# Side-chain swaps in a minibinder against a bacterial RNA methyltransferase

The target was bacterial ribosomal RNA small subunit methyltransferase E.

Target sequence: MTARFYTPDAHRVGDLVDLPPDEAAHLARVLRLTAGSAVRLFNGVGGEFEGVVDAVSKGRAAVRLTGAREPVAEPRVAVTLAQAVLKGDKMDDVVRDAVMMGVAAVQPVVTARSEVTLAALRRGGRRERWHRIAVSAAKQSGRATVPPILEPCAFSDLTTALAQMALPGPAAMFVEPSADEGTLALSDLSDPPPRETTVIVGPEGGWDAEELARGAAVCRMVTLGRRTLRADAMAIVALAALFAIWKEY

Starting binder sequence: VDFGGKNPEYEDFLAEYLRLHRFLRENELNGHHHHGPHGYTTAELRRMMEEVLEAFREWLRRSP

This is the structural model for those sequences.
């Protein structure tokens, strides 16, 4: 199997491009490829290419693009996963899983019951870390598109934006089972697939009453049933079920 | 509205709207600081947000 590298600068057959430093190190030190080796490349924005290693030196690998390839198709439904930021490295797992499932974007969200603050997220390198995880997951899943990790936002600002930017396929907000008759079961989402939608998944502690009220005003409120799921499993279960309903598998 | 020359997708509009909304909230929190660290007045931000919404509505009309 030909080795495949993330190469954001790869755009046109005939170009000579440098790999990012971590990809160059993998090519040279792990795979021990040399000039003349055949490789594959993806640029993260839907471009897929064949290439030949042109030069390898310390910390650098250059590849010449020799042909275009048909990329693996993206899902027909463009899902933005709005995920409440989870404790520790659980958010990393959600990003990885969501990218491998085919989400179009990840919107990190700070909620009332998140343990992280919006200010802390903006100061730290977590968005860059999540981007690196998205690149790795796109590479592993064969996607030629690396979904963006959007700038973290507060839940209240997300609901304001969703109200202003309403899609034909309304957002689905995943909530705990409730006596309220307005909460849908996942199986009730058998409508024709939308072209775009937002899927909102909460933190370990769930949603507070204000958040539920905000969500109910702009989203379909959906439950995964009566069984309790770990917070880091909720997104992948929701995405898998929705993509199956929409016949993406 | 300019997305760096690329054809925008839904998430591009969402990201831009939320970015401008954050700047607007920063001006509101500062009260008397019409040109926050981002360099935009409240009036400019409101106009820019309306432009994003109009571009988004046009984008929706072009989608079957």

All structures and binding changes were computational predictions, not measurements.

(1) Arg25→Lys changed a residue in binder helix 1 that grazed the target's Asp157. The predicted call was far worse binding. The variant could not be placed reliably on the target. Lysine kept the positive charge, so arginine's longer reach or broad guanidinium group may have mattered near the aspartate.

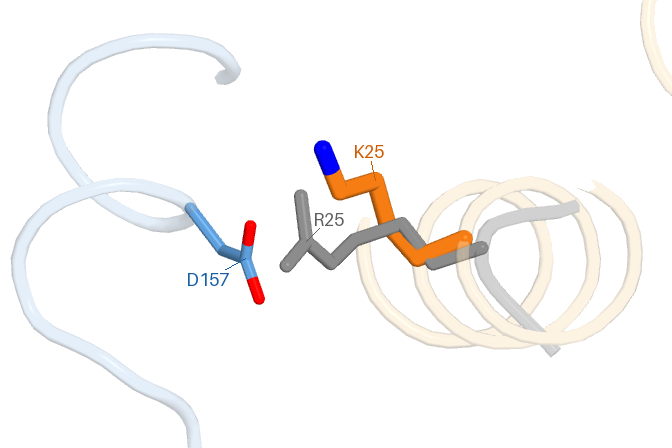
Binder Arg25→Lys, with the old side chain in gray, the new one in orange and target Asp157 in blue. Each close-up shows one of several predicted models, with close polar atoms joined by dashes; the text follows the consensus of the predictions, so the two can differ.

(2) Ala15→Val enlarged a helix 1 residue that lightly touched the target's Leu150. On this prediction, the swap would make binding much weaker. No dependable bound arrangement emerged. The branched valine may have crowded Leu150 or destabilized the helix, which alanine generally supports better.

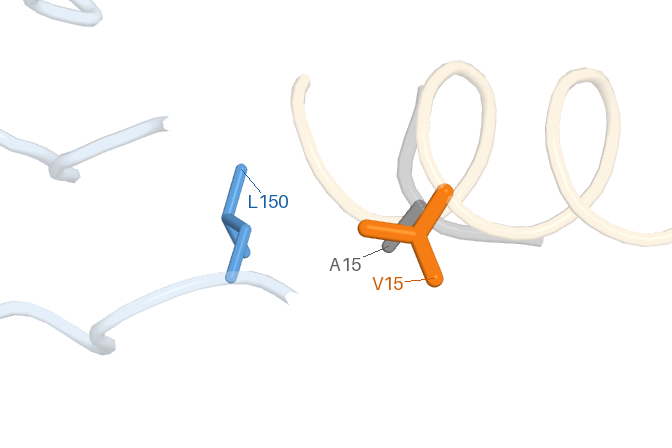
Binder Ala15→Val beside target Leu150.

(3) Leu14→His replaced a helix 1 leucine that brushed the target's Thr80, Gln107, Leu150, Ala161 and Met165. The variant was predicted to be a far worse binder than the reference, still the starting design. Its placement was uncertain, but a polar ring plausibly suited these largely nonpolar surroundings poorly.

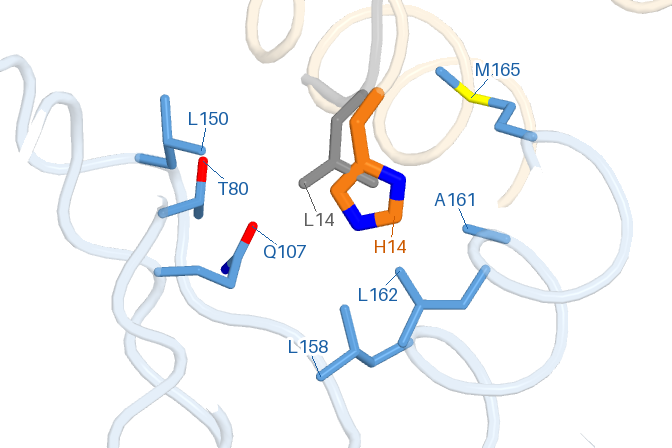
Binder Leu14→His, laid onto the reference pose, with target Thr80, Gln107, Leu150, Ala161 and Met165.

(4) Glu11→His removed a negative charge from helix 1, where glutamate rested against Ala105 in a target strand. The computed call was better binding, and this variant became the reference. His11 kept that contact and added the target's loop residues Ala104 and Pro148. A mostly neutral ring probably covered this nonpolar patch better than a carboxylate.

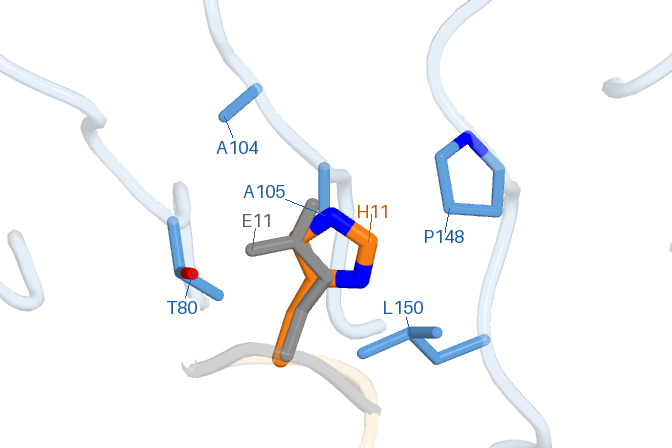
Binder Glu11→His with target Ala104, Ala105 and Pro148.

(5) Tyr17→Phe removed the hydroxyl from a helix 1 ring lying against the target's Ala161, Gln164 and Met165. As modelled, the swap would weaken binding greatly. No convincing complex formed. The hydroxyl therefore appeared important, although no hydrogen bond had been identified to explain why.

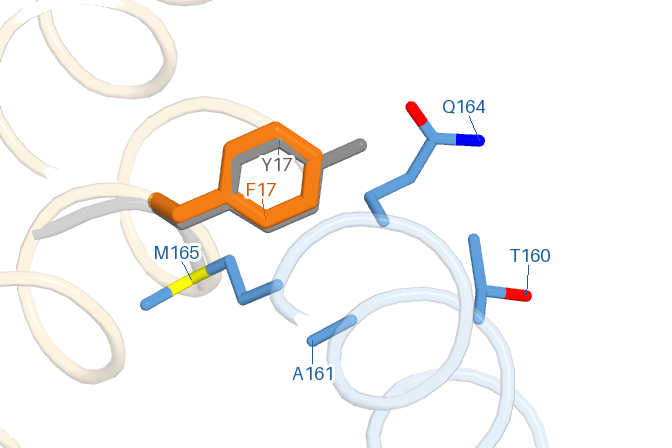
Binder Tyr17→Phe, laid onto the reference pose, with target Thr160, Ala161, Gln164 and Met165.

(6) Leu53→Thr altered a residue in binder helix 2 that contacted the target's Gln164 and Met165. The variant was expected to bind less well than the reference. Thr53 only skimmed Gln164 and no longer reached Met165, suggesting that it was too short to supply the same packing.

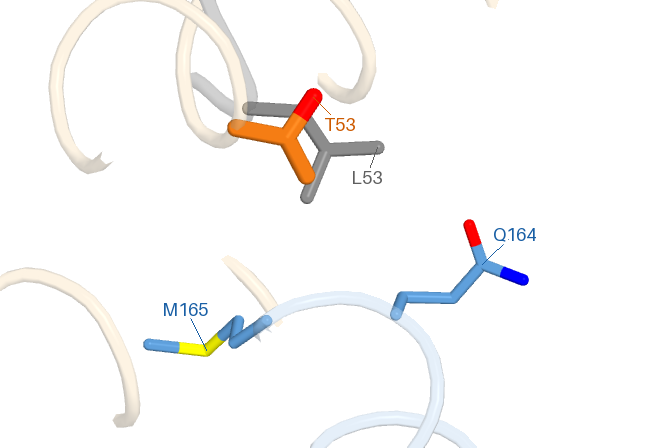
Binder Leu53→Thr with target Gln164 and Met165.

(7) Leu18→Trp enlarged a helix 1 residue nestled against the target's Cys153, Asp157 and Ala161. The predicted call was far worse binding. Trp18 lay instead against target Ala105 and Pro168, while binder Tyr10 lost its packing with target Glu196 and binder His21 lost its hydrogen bond to Asp157. The indole apparently did not fit the original site and displaced the binder.

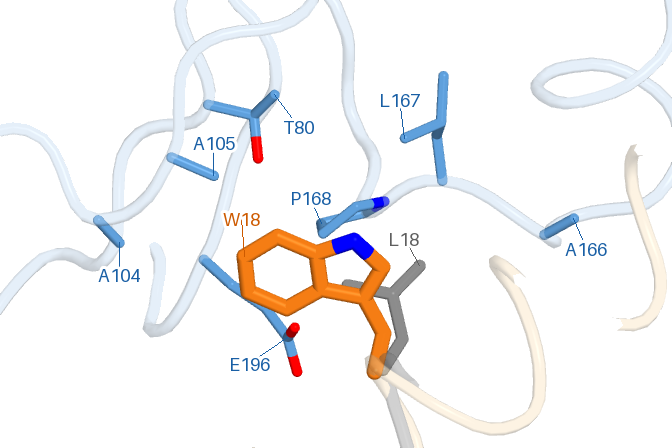
Binder Leu18→Trp, with the old binder laid onto the new pose, near target Ala105, Pro168 and Glu196.

(8) Arg22→Tyr replaced a helix 1 arginine that formed a salt bridge with the target's Glu151 and lay against its Arg122, despite their like charges. On this prediction, binding would be much weaker. The variant had no reliable position on the target. Losing the salt bridge probably outweighed any relief from repulsion.

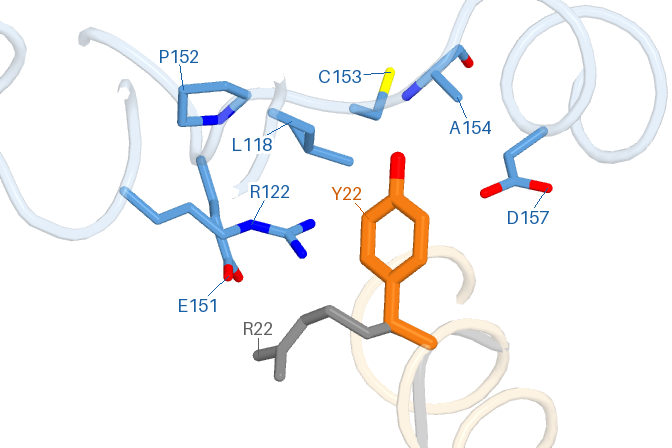
Binder Arg22→Tyr, laid onto the reference pose, with target Arg122, Glu151 and their neighbors.

(9) His11→Ile exchanged the helix 1 ring that covered the target's Ala104, Ala105 and Pro148. The variant was modelled as a worse binder than the reference. Ile11 retained Ala105 and Pro148 but lost Ala104, and binder Glu9 came close to the like-charged target Glu196. Either change may have contributed, and greater hydrophobicity did not seem to compensate.

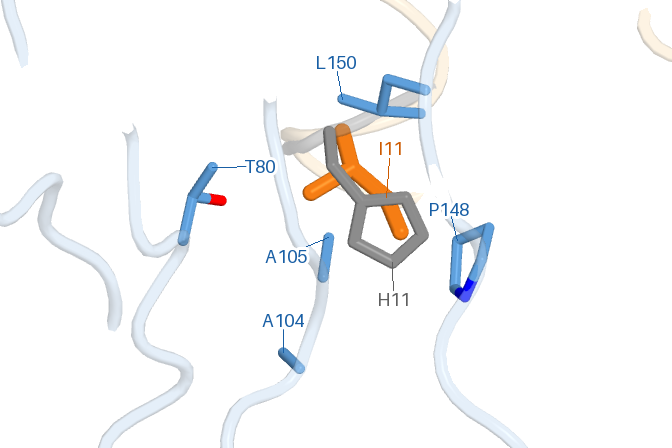
Binder His11→Ile with target Ala104, Ala105 and Pro148.

(10) Phe56→Asp put an acid in helix 2, where the ring had leaned on the target's Met165 and Leu167. The computed call was far worse binding. No trustworthy complex was obtained. Aspartate likely gave up hydrophobic packing while setting a charge against two nonpolar loop residues.

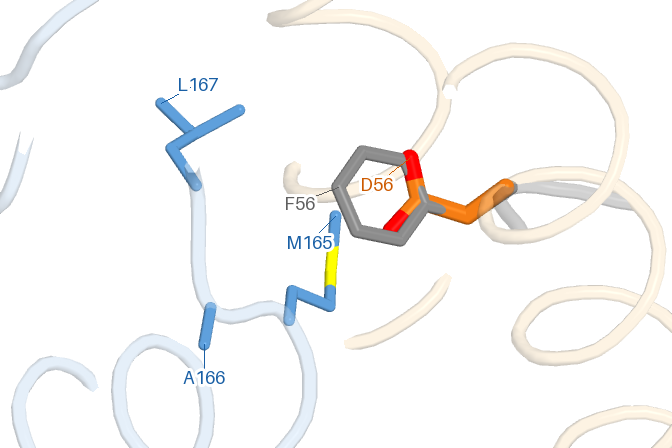
Binder Phe56→Asp, laid onto the reference pose, with target Met165, Ala166 and Leu167.

(11) Leu18→Phe replaced the helix 1 leucine touching the target's Cys153, Asp157 and Ala161. As predicted here, the swap would make binding weaker. Phe18 kept those partners and also reached target Gln107 and Leu158. The added contacts brought no net benefit, perhaps because the rigid ring strained a site better sized for leucine.

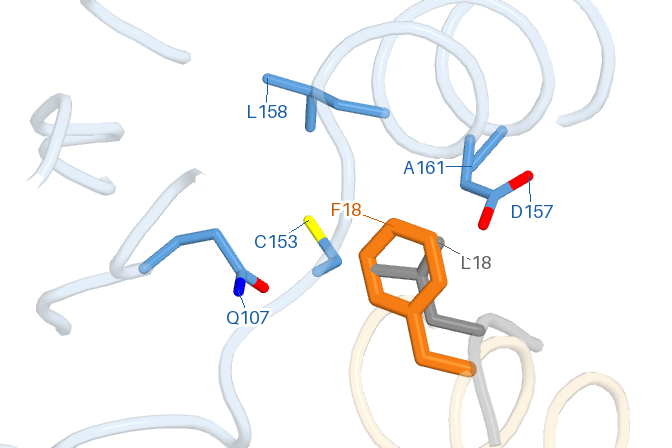
Binder Leu18→Phe with target Gln107, Cys153, Asp157, Leu158 and Ala161.

(12) Tyr17→Val shortened the helix 1 side chain spanning the target's Ala161, Gln164 and Met165. The variant was predicted to bind far less well than the reference, and its bound position was unresolved. Since phenylalanine had also fared badly, the site seemed to need tyrosine's full reach, hydroxyl included.

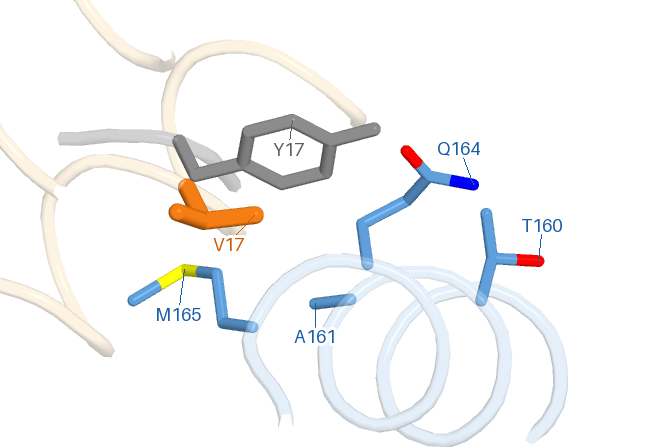
Binder Tyr17→Val, laid onto the reference pose, with target Thr160, Ala161, Gln164 and Met165.

(13) Arg22→Lys changed the helix 1 residue that paired with the target's Glu151 and touched its Arg122. The predicted call was about the same binding, and the reference kept arginine. Lys22 preserved both the salt bridge and the contact with Arg122. Together with the tyrosine variant, this suggested that a flexible, positive side chain mattered more than arginine itself.

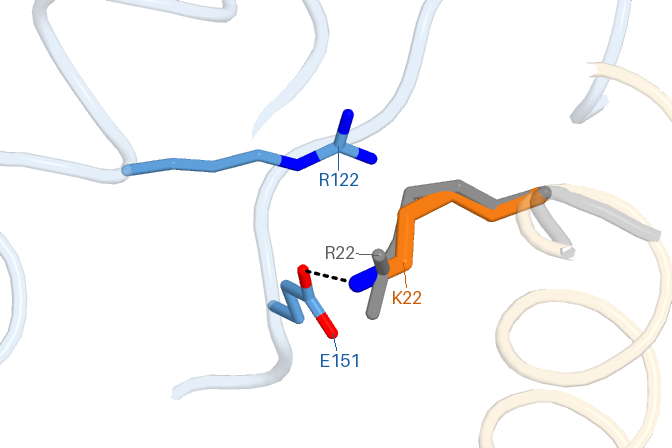
Binder Arg22→Lys with target Arg122 and Glu151.

(14) Ser63→Arg lengthened a residue in the binder's C-terminal loop that had no consistent target contact. On this prediction, the swap would make binding stronger, and it joined His11 in the reference. Arg63 lay against the target's Arg195 and Glu196 and formed a salt bridge with the latter, while binder Phe13 gained contact with target Met165. These gains presumably outweighed repulsion from Arg195.

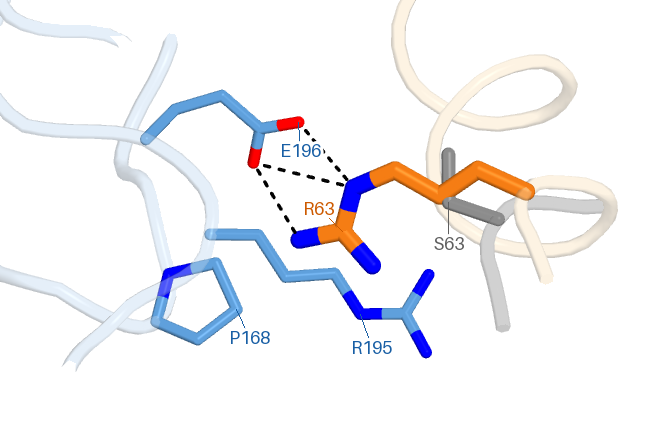
Binder Ser63→Arg with target Pro168, Arg195 and Glu196.

(15) Leu18→Glu introduced a charge in helix 1, where leucine met the target's Cys153, Asp157 and Ala161. The variant was computed to be a far worse binder than the reference and lacked a credible bound arrangement. Partial burial of a carboxylate beside Asp157 was a likely cause. With the aromatic variants, this pointed to a need for a medium-sized, nonpolar side chain.

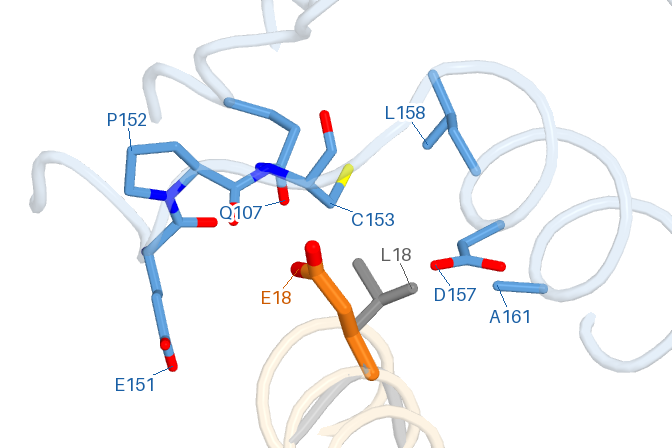
Binder Leu18→Glu, laid onto the reference pose, with target Cys153, Asp157, Ala161 and their neighbors.

(16) Pro64→Gln replaced the binder's C-terminal residue, whose backbone formed a hydrogen bond with the target's Arg195. The predicted call was far worse binding. Gln64 made no lasting target contact, and the interface shifted. Binder His11 lost target Ala104, and binder Phe13 and Tyr17 lost target Met165. Meanwhile, binder Tyr10 gained a hydrogen bond to target Thr198, and binder Leu14 and Ala15 settled against target Met165 and Leu150, respectively. Proline's rigidity may have held the tail in place and so helped align the binder.

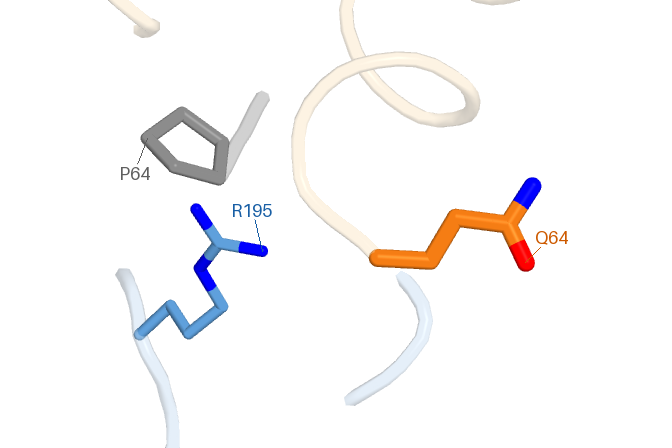
Binder Pro64→Gln, with the old binder laid onto the new pose, near target Arg195.

(17) His21→Leu replaced a helix 1 residue that touched and hydrogen-bonded to the target's Asp157. As modelled, the swap would strengthen binding, and it was carried forward. Leu21 gave up the hydrogen bond but lay against both Asp157 and Thr160 on the target helix. Broader packing, perhaps aided by leucine's preference for helices, seemed to be worth more than the polar contact.

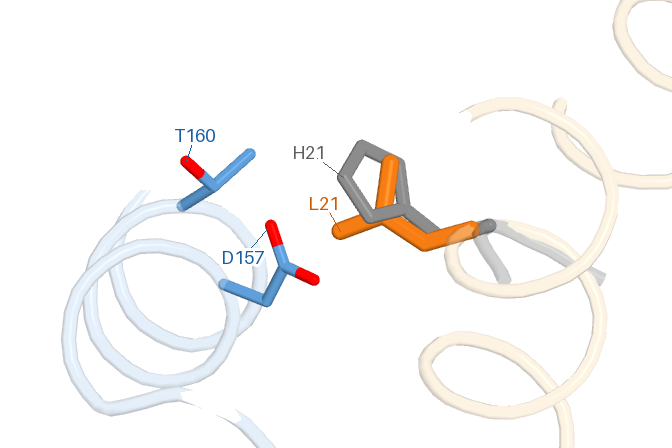
Binder His21→Leu with target Asp157 and Thr160.

The best design combined Glu11→His, His21→Leu and Ser63→Arg. It was predicted to bind far better than the starting design, and its interface was modelled with confidence. In that complex, binder Arg25 also formed a salt bridge with target Asp157, and binder Leu60 contacted target Pro168.

Final binder sequence: VDFGGKNPEYHDFLAEYLRLLRFLRENELNGHHHHGPHGYTTAELRRMMEEVLEAFREWLRRRP

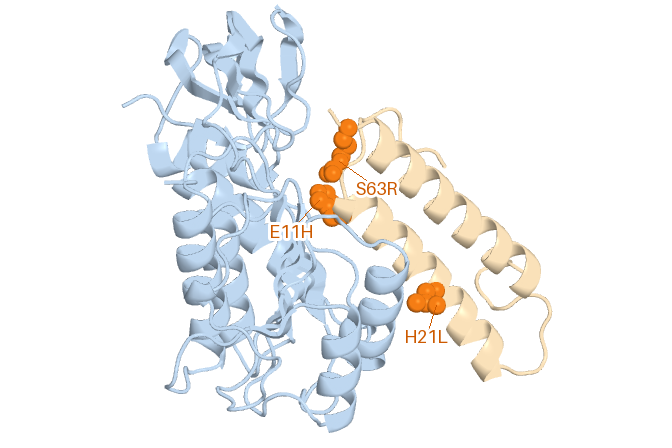
The final complex, with the target in pale blue, the binder in pale orange and the side chains that differ from the start as orange spheres.

Overall, the predictions favored a closely fitted, largely nonpolar binder face against the target's Asp157–Gln164 helix and adjoining loops. Binder helix 1 carried much of it, with leucine preferred at 14, 18 and 21, tyrosine at 17, a small alanine at 15 and histidine at 11. In helix 2, Leu53 and Phe56 supplied hydrophobic bulk against target Gln164, Met165 and Leu167. Binder Tyr10, Trp59 and Leu60 also made contacts but were not varied.

Around that face, the predictions favored positive binder residues opposite the target's acids: arginine or lysine at 22 for Glu151, arginine at 25 for Asp157 and arginine at 63 for Glu196, followed by proline at 64. They disfavored acids at binder positions 18 and 56, aromatic rings at 14, 18 and 22, smaller side chains at 17, 25 and 53, and branching at 15.